The target is archaeal translation initiation factor 1A.

Target sequence: MQRRSHKKKKTPEAPITRVRLPHEDEGEMFGIVAQLHGSNQIRIACADGQERMCRIPGKMRKRVWMRQNDLVIVKLWDFQPSKADVVWRFLGNQVEWLRRNGHLEGLSI

Starting nanobody (VHH) sequence, numbered sequentially rather than by an antibody scheme: QVQLVETGGGLVQPGGSLRLSCTASGFTSRYGVMNWVRQAPGKGLEWLSGISTIYGWTSYADSVKGRFTISRDNAKNTLYLQMNSLQPDDTAVYFCARSSPMSAGIDTGGMEYWGQGTQVTVSS

Here is the predicted structure of the unmutated complex.
Amino acid sequence: MQRRSHKKKKTPEAPITRVRLPHEDEGEMFGIVAQLHGSNQIRIACADGQERMCRIPGKMRKRVWMRQNDLVIVKLWDFQPSKADVVWRFLGNQVEWLRRNGHLEGLSI
Amino acid sequence: QVQLVETGGGLVQPGGSLRLSCTASGFTSRYGVMNWVRQAPGKGLEWLSGISTIYGWTSYADSVKGRFTISRDNAKNTLYLQMNSLQPDDTAVYFCARSSPMSAGIDTGGMEYWGQGTQVTVSS
């Protein structure tokens, strides 16, 4: 479990009315970052019970800093569903919204 | 509150087949893995098989692969274990159990909910 250490986030956030959900018909599901590798790859425990080596797209890697235990959405590769791309990383307030609204029930997070 | 109830155990001759059922009630969470675990007399718990509750992924211990088949009927919220080619060494109390997808199915310590178990006896 990692604490967020950024100092400059002081702005009160607007109330969250909606948070991105996985599009399961497009091969998306929730995942938890299990281990970071030194490249653009991370090991993610996925909501179907499989752990996958997932790719972080270059644009996302430049804009998003991932940490162990972050909640993410992955998209499975069409012809190799043992692999996936990370398509979203949730912030703490978004995770709390998902939990309070029942979207994470059964994931034990 | 979640309750898991196994049925379908009994006495069967070697080479026979048996189908166990596990009915879940009070269950509201979307994600999970449903598992079958057994405990032979005087032995520890042995994980047998798991199935994702909303995805199609299944897994089996090597000891039962090819003989046992896990399945689910989502409309009835019921988990099944079809057991074929039963032998005396399969004699045990069989439990259904629910775990988080984030826990390994092989590690029975990660099971969050357990049924009471049903006895299967394979004997002449």

All structures and outcomes are computed predictions, with no laboratory measurement behind them.

The result for p.Ser52Thr, in brief, is weaker predicted binding than the starting sequence. Binder Ser52, in CDR2, only grazes target Asp48. Threonine keeps the hydroxyl but adds a methyl branch, which may crowd this spot, although the design cannot be placed reliably on the target. The starting sequence remains the parent sequence, which is replaced only when a design improves on it.

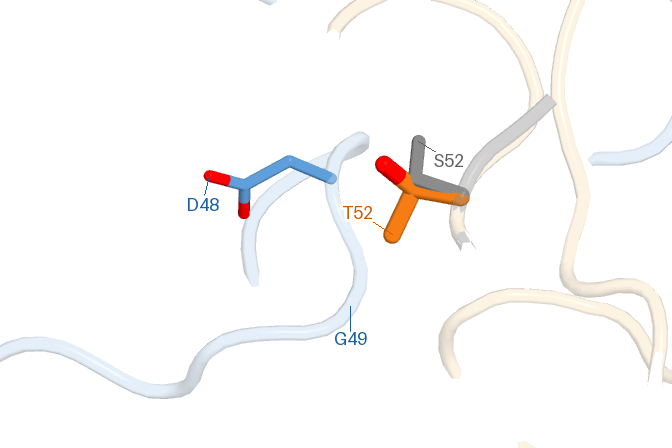
Close-up of p.Ser52Thr overlaid on the parent pose, with the old side chain in gray, the new one in orange and target Asp48 and Gly49 in blue. Only one of the repeated predictions is pictured each time, with dashes for its possible hydrogen bonds; a bond that most other predictions lack is treated as absent in the text.

With p.Tyr31Gln and p.Tyr55Arg, the binder is predicted to hold the target less tightly. In CDR1, Tyr31 lies against target Phe30, Ala47, Gly106 and Leu107 and shares a backbone hydrogen bond with Glu105. In CDR2, Tyr55 hydrogen-bonds to target Glu24 and rests on Met29, Ala47 and Asp48. Flexible polar side chains probably replace these aromatic surfaces poorly, but the new contacts are uncertain and neither change is isolated.

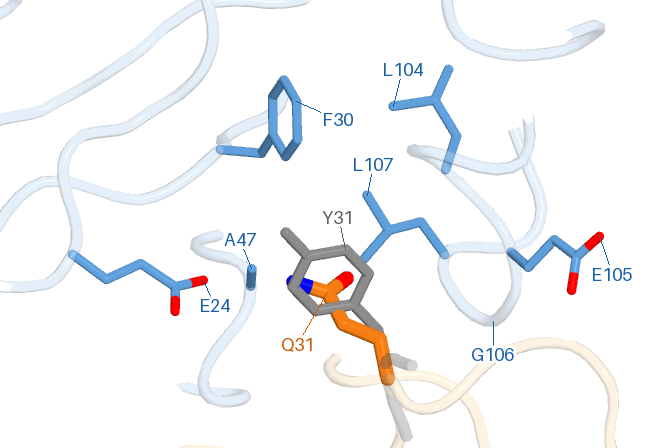
The p.Tyr31Gln change overlaid on the parent pose, near target Phe30, Ala47, Glu105, Gly106 and Leu107.

The binder bearing p.Pro101Asn is predicted to underperform the parent sequence. Its original CDR3 proline sits against target Ala47 and Leu107, whereas asparagine yields no dependable binding geometry. The proline ring plausibly supplies both a nonpolar contact and a restraint on the shape of the loop.

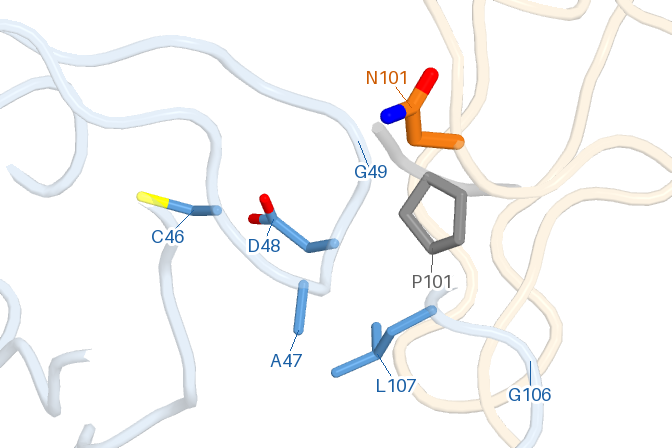
The p.Pro101Asn change overlaid on the parent pose, near target Ala47, Asp48 and Leu107.

The p.Pro101Ser design is flagged as probably looser than the parent sequence in the prediction. Contacts with target Ala47 and Leu107 can no longer be assigned with confidence. Because the small serine also fares worse, loss of the ring is a likelier explanation than excess bulk.

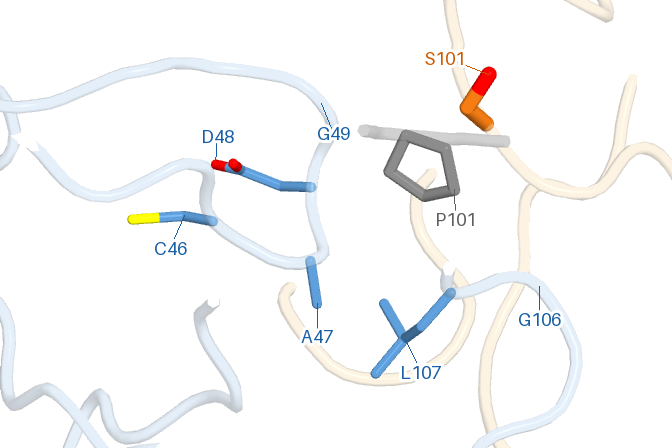
Close-up of p.Pro101Ser with target Ala47, Asp48 and Leu107.

For p.Met102Val, the short answer is that binding is expected to weaken. Binder Met102, in CDR3, reaches a hydrophobic patch formed by target Ile32, Ala45, Cys46 and Leu107. Valine is also nonpolar, but it is shorter and branches next to the backbone, so it may be unable to span the patch. Its placement is unresolved.

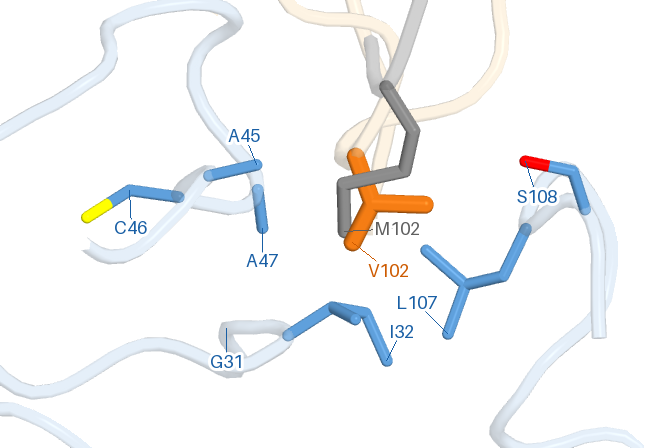
Close-up of p.Met102Val with target Ile32, Ala45, Cys46 and Leu107.

With p.Ser52Asn, the modelled binder appears to engage the target less tightly. The serine's marginal contact with target Asp48 gives way to an uncertain complex. Asparagine and threonine can both form hydrogen bonds, yet both are larger than serine, which suggests that space at this position is limited.

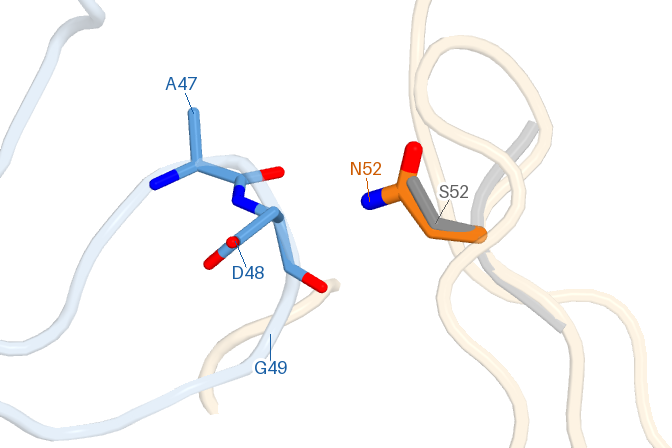
The p.Ser52Asn change overlaid on the parent pose, near target Ala47, Asp48 and Gly49.

The binder bearing p.Thr28Arg and p.Ser100Tyr falls short of the parent sequence in the prediction. Thr28 in CDR1 only brushes target Glu105, while Ser100 in CDR3 hydrogen-bonds to the backbone of target Leu107. A tyrosine hydroxyl probably lies too far out to keep that bond. However, the design has no well-defined pose, and either change could be responsible.

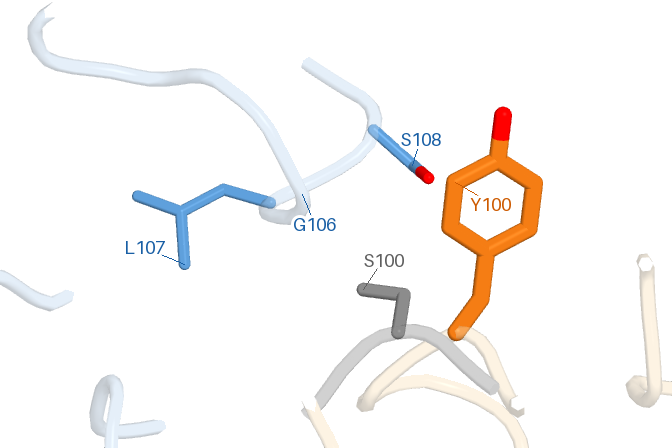
The p.Ser100Tyr change overlaid on the parent pose, near target Gly106, Leu107 and Ser108.

The pair p.Ser29Asp and p.Arg30Lys is flagged for looser predicted binding than the parent sequence. In the parent's CDR1, Ser29 rests against target Glu105 and Arg30 forms a salt bridge with target Glu24. Aspartate may repel the nearby glutamate, and lysine keeps the positive charge but offers less reach and a different hydrogen-bonding geometry. Neither explanation is tested alone, and the new contacts are undetermined.

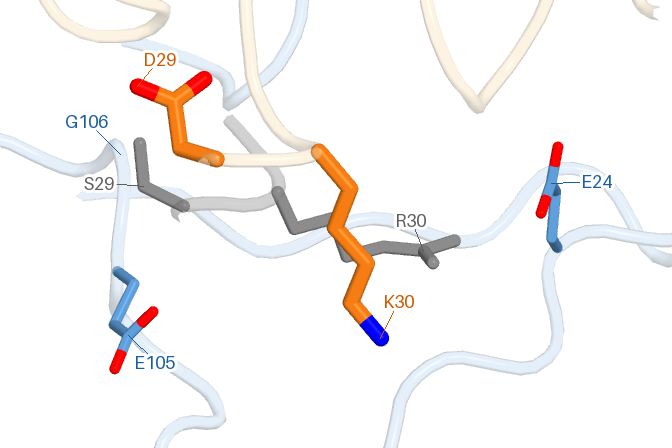
Close-up of p.Ser29Asp and p.Arg30Lys with target Glu24, Glu105 and Gly106.

In short, p.Arg30Ser is predicted to worsen binding. Serine has neither the length nor the charge to reproduce the arginine's salt bridge with target Glu24, and no convincing complex emerges. This suggests that the binder benefits from a positive charge within reach of that glutamate.

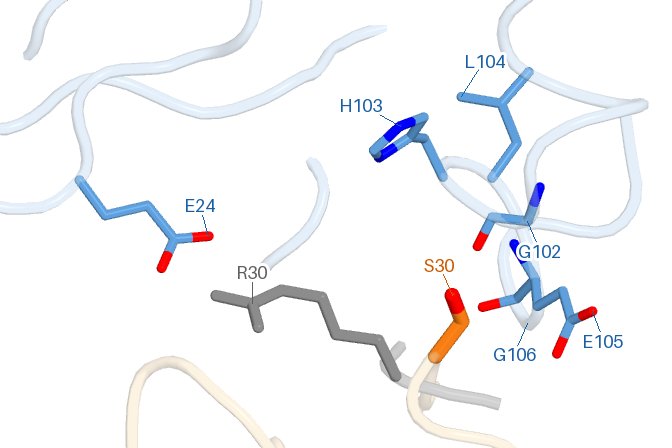
The p.Arg30Ser change overlaid on the parent pose, near target Glu24, His103 and Glu105.

With p.Ile54Arg, the binder is predicted to hold the target more tightly. Ile54 in CDR2 scarcely reaches target Glu24, whereas arginine lies against it and forms a salt bridge, a more natural match for an acidic side chain. Binder Arg30 gives up its own bridge to that glutamate, and binder Tyr31 gains contact with target Leu104. Position 54 may therefore be the better place from which to supply the charge. This design becomes the parent sequence.

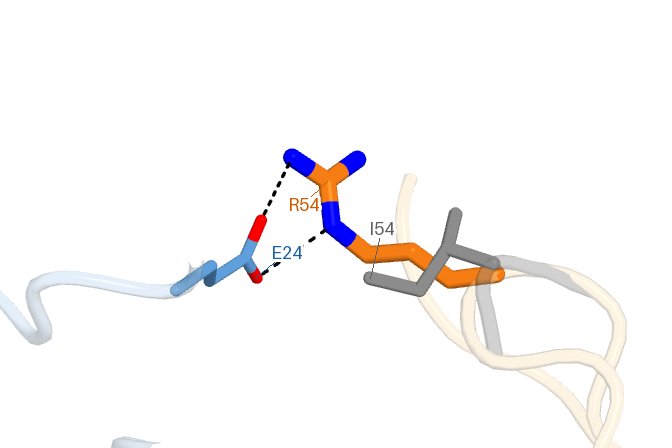
Close-up of p.Ile54Arg with target Glu24.

The binder bearing p.Pro101Ala is predicted to underperform the new parent sequence by a wide margin. The proline's fit against target Ala47 and Leu107 has no reliable counterpart in this design. Alanine is nonpolar, so polarity alone cannot explain the losses at this position. All three replacements point to the shape or rigidity of the ring.

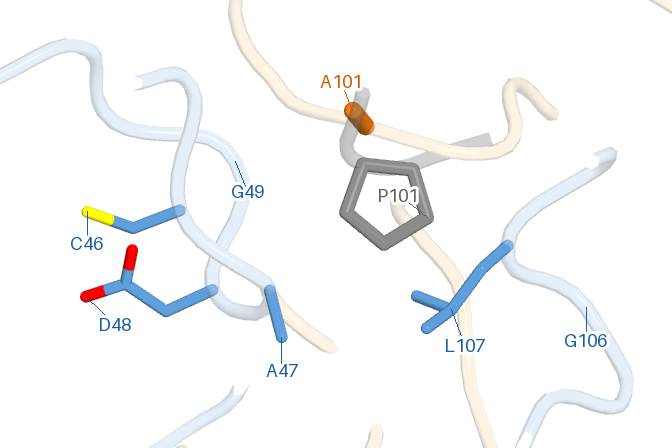
The p.Pro101Ala change overlaid on the parent pose, near target Ala47, Asp48 and Leu107.

The combination of p.Pro101Ala and p.Met102Leu is flagged as far looser than the parent sequence in the model. In the parent, binder Met102 touches target Gly31, Ile32, Ala45, Cys46, Ala47 and Leu107, sharing the last two with the proline. Neither new residue can be located with confidence. Since the alanine change is already very costly alone, this design says little about leucine.

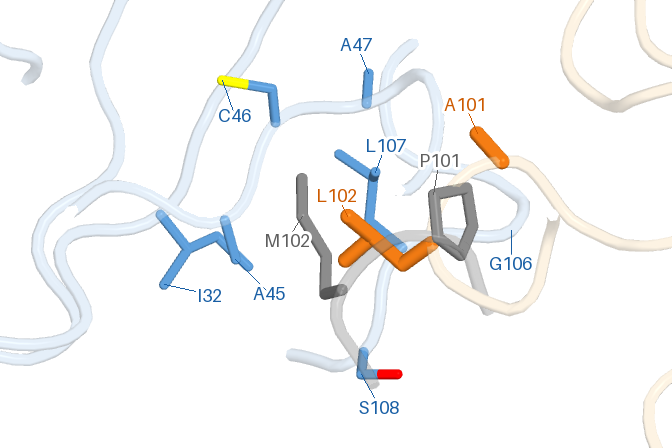
Close-up of p.Met102Leu and p.Pro101Ala with target Ile32, Ala45, Cys46, Ala47 and Leu107.

The result for p.Thr53Val with p.Ile106Arg, in brief, is better predicted binding. Neither binder position, 53 in CDR2 or 106 in CDR3, makes a persistent target contact before or after the change. Elsewhere, binder Arg30 loses a backbone hydrogen bond with target Glu105, and binder Tyr31 loses its contact with target Leu104. The contacts do not explain the gain, and it cannot be assigned to either change. Both are carried into the parent sequence.

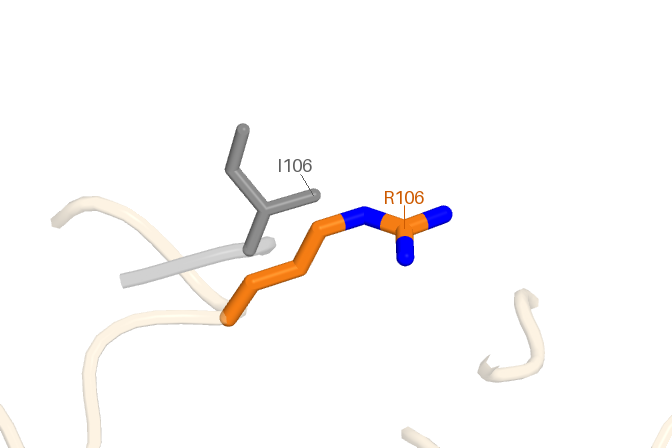
Close-up of p.Ile106Arg, with no target residue near enough to be drawn.

With p.Arg54Trp, the binder is expected to bind the target far less tightly. The change removes the salt bridge to target Glu24 and leaves the complex poorly defined. Tryptophan is large but, like the original isoleucine, uncharged, which supports the inference that this position needs a positive charge more than it needs bulk. Arginine is retained.

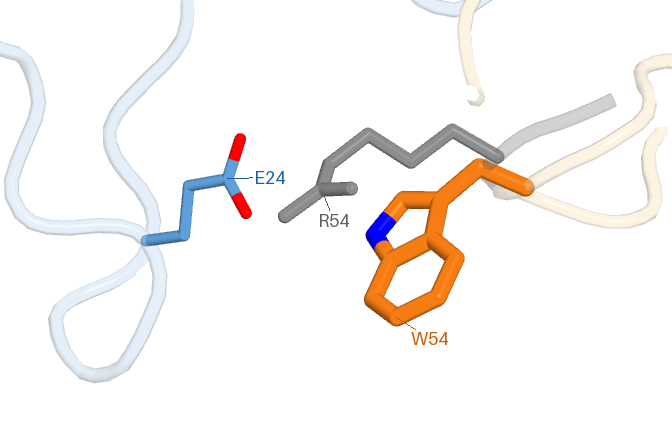
Close-up of p.Arg54Trp with target Glu24.

The binder bearing p.Trp57Leu is predicted to outperform the parent sequence. Trp57 in CDR2 leans on target Gln50, and leucine keeps that contact while also meeting target Asp48. The smaller side chain may settle more closely against this part of the target than the broad, rigid indole can. This design becomes the parent sequence.

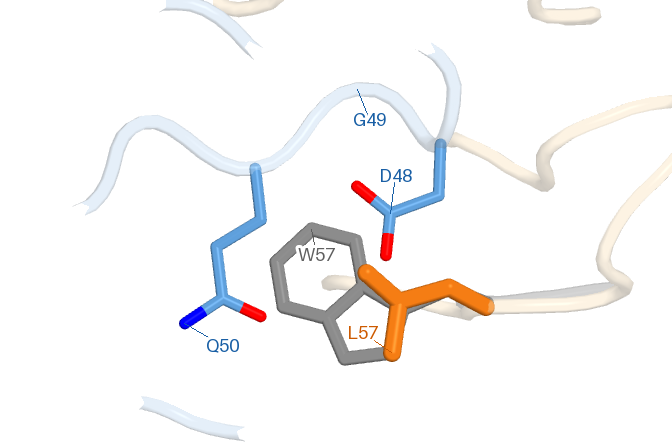
Close-up of p.Trp57Leu with target Asp48, Gly49 and Gln50.

The pair p.Arg30His and p.Ser52Phe is flagged for much looser predicted binding than the parent sequence. In this parent, binder Arg30 hydrogen-bonds to target His103 and again pairs with the backbone of target Glu105, while binder Ser52 sits against target Asp48. Histidine may lack the necessary reach, and a clash from phenylalanine would agree with the other enlargements of Ser52. The complex is uncertain and the effects are inseparable, and neither change is kept.

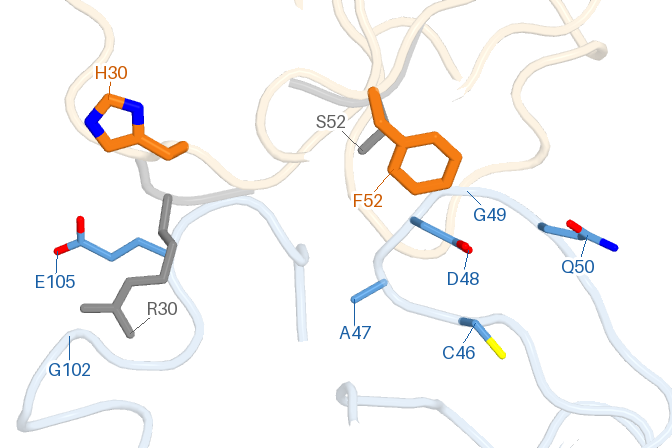
The p.Ser52Phe and p.Arg30His changes overlaid on the parent pose, near target Ala47, Asp48, Gln50 and Glu105.

For p.Tyr31Thr, the short answer is much weaker predicted binding. The tyrosine covers target Phe30, Ala47, Gly106 and Leu107 and makes a backbone hydrogen bond with target Glu105, whereas the threonine design finds no dependable placement. Threonine, like the earlier glutamine, probably offers too little flat surface to substitute for the ring. Tyrosine is retained.

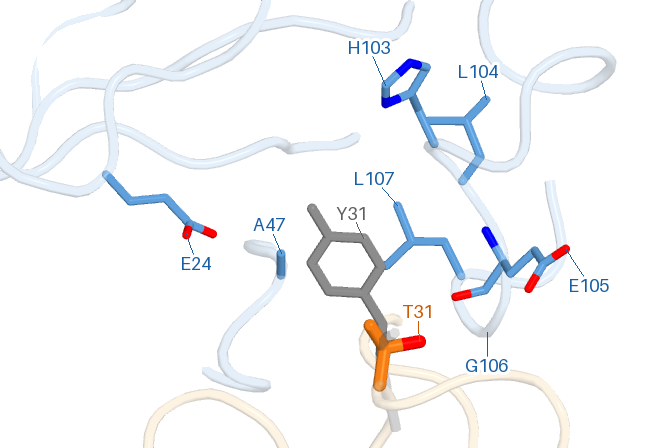
The p.Tyr31Thr change overlaid on the parent pose, near target Ala47, Glu105, Gly106 and Leu107.

The best design overall carries p.Thr53Val, p.Ile54Arg, p.Trp57Leu and p.Ile106Arg. It is predicted to bind far better than the starting sequence, and its interface is modelled with confidence.

Final sequence: QVQLVETGGGLVQPGGSLRLSCTASGFTSRYGVMNWVRQAPGKGLEWLSGISVRYGLTSYADSVKGRFTISRDNAKNTLYLQMNSLQPDDTAVYFCARSSPMSAGRDTGGMEYWGQGTQVTVSS

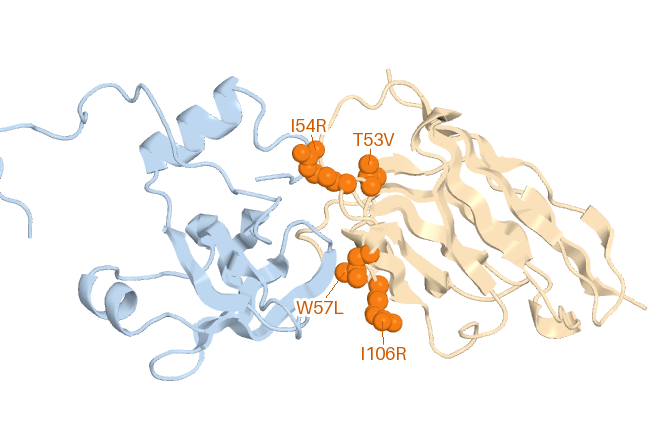
The whole final complex, with the target in pale blue, the binder in pale orange and the side chains that differ from the start as orange spheres.

The predictions favor a binder that covers the target's nonpolar surface around Ala47 and Leu107 with an aromatic Tyr31, a rigid Pro101 and a long, flexible Met102. Beside this core, target Glu24 is best served by a salt bridge from binder Arg54, accompanied by a hydrogen bond from binder Tyr55. Near target Asp48 and Gln50, the preferred binder residues are a small serine at 52 and leucine rather than tryptophan at 57. Hydrogen bonds complete the interface, from binder Arg30 to target His103 and Glu105, from binder Ser100 to the target Leu107 backbone, and from the untested binder Glu112 to target Ser108. Binder Val53 and Arg106 are favored as a pair, for reasons that remain unclear.

The predictions argue against replacing the rings at binder positions 31 and 101, enlarging Ser52, shortening Met102 to valine, or removing the charge at 30 or 54. The changes at 28, 29, 55 and 100 fare worse but are tested only in pairs, so the case against each is less certain.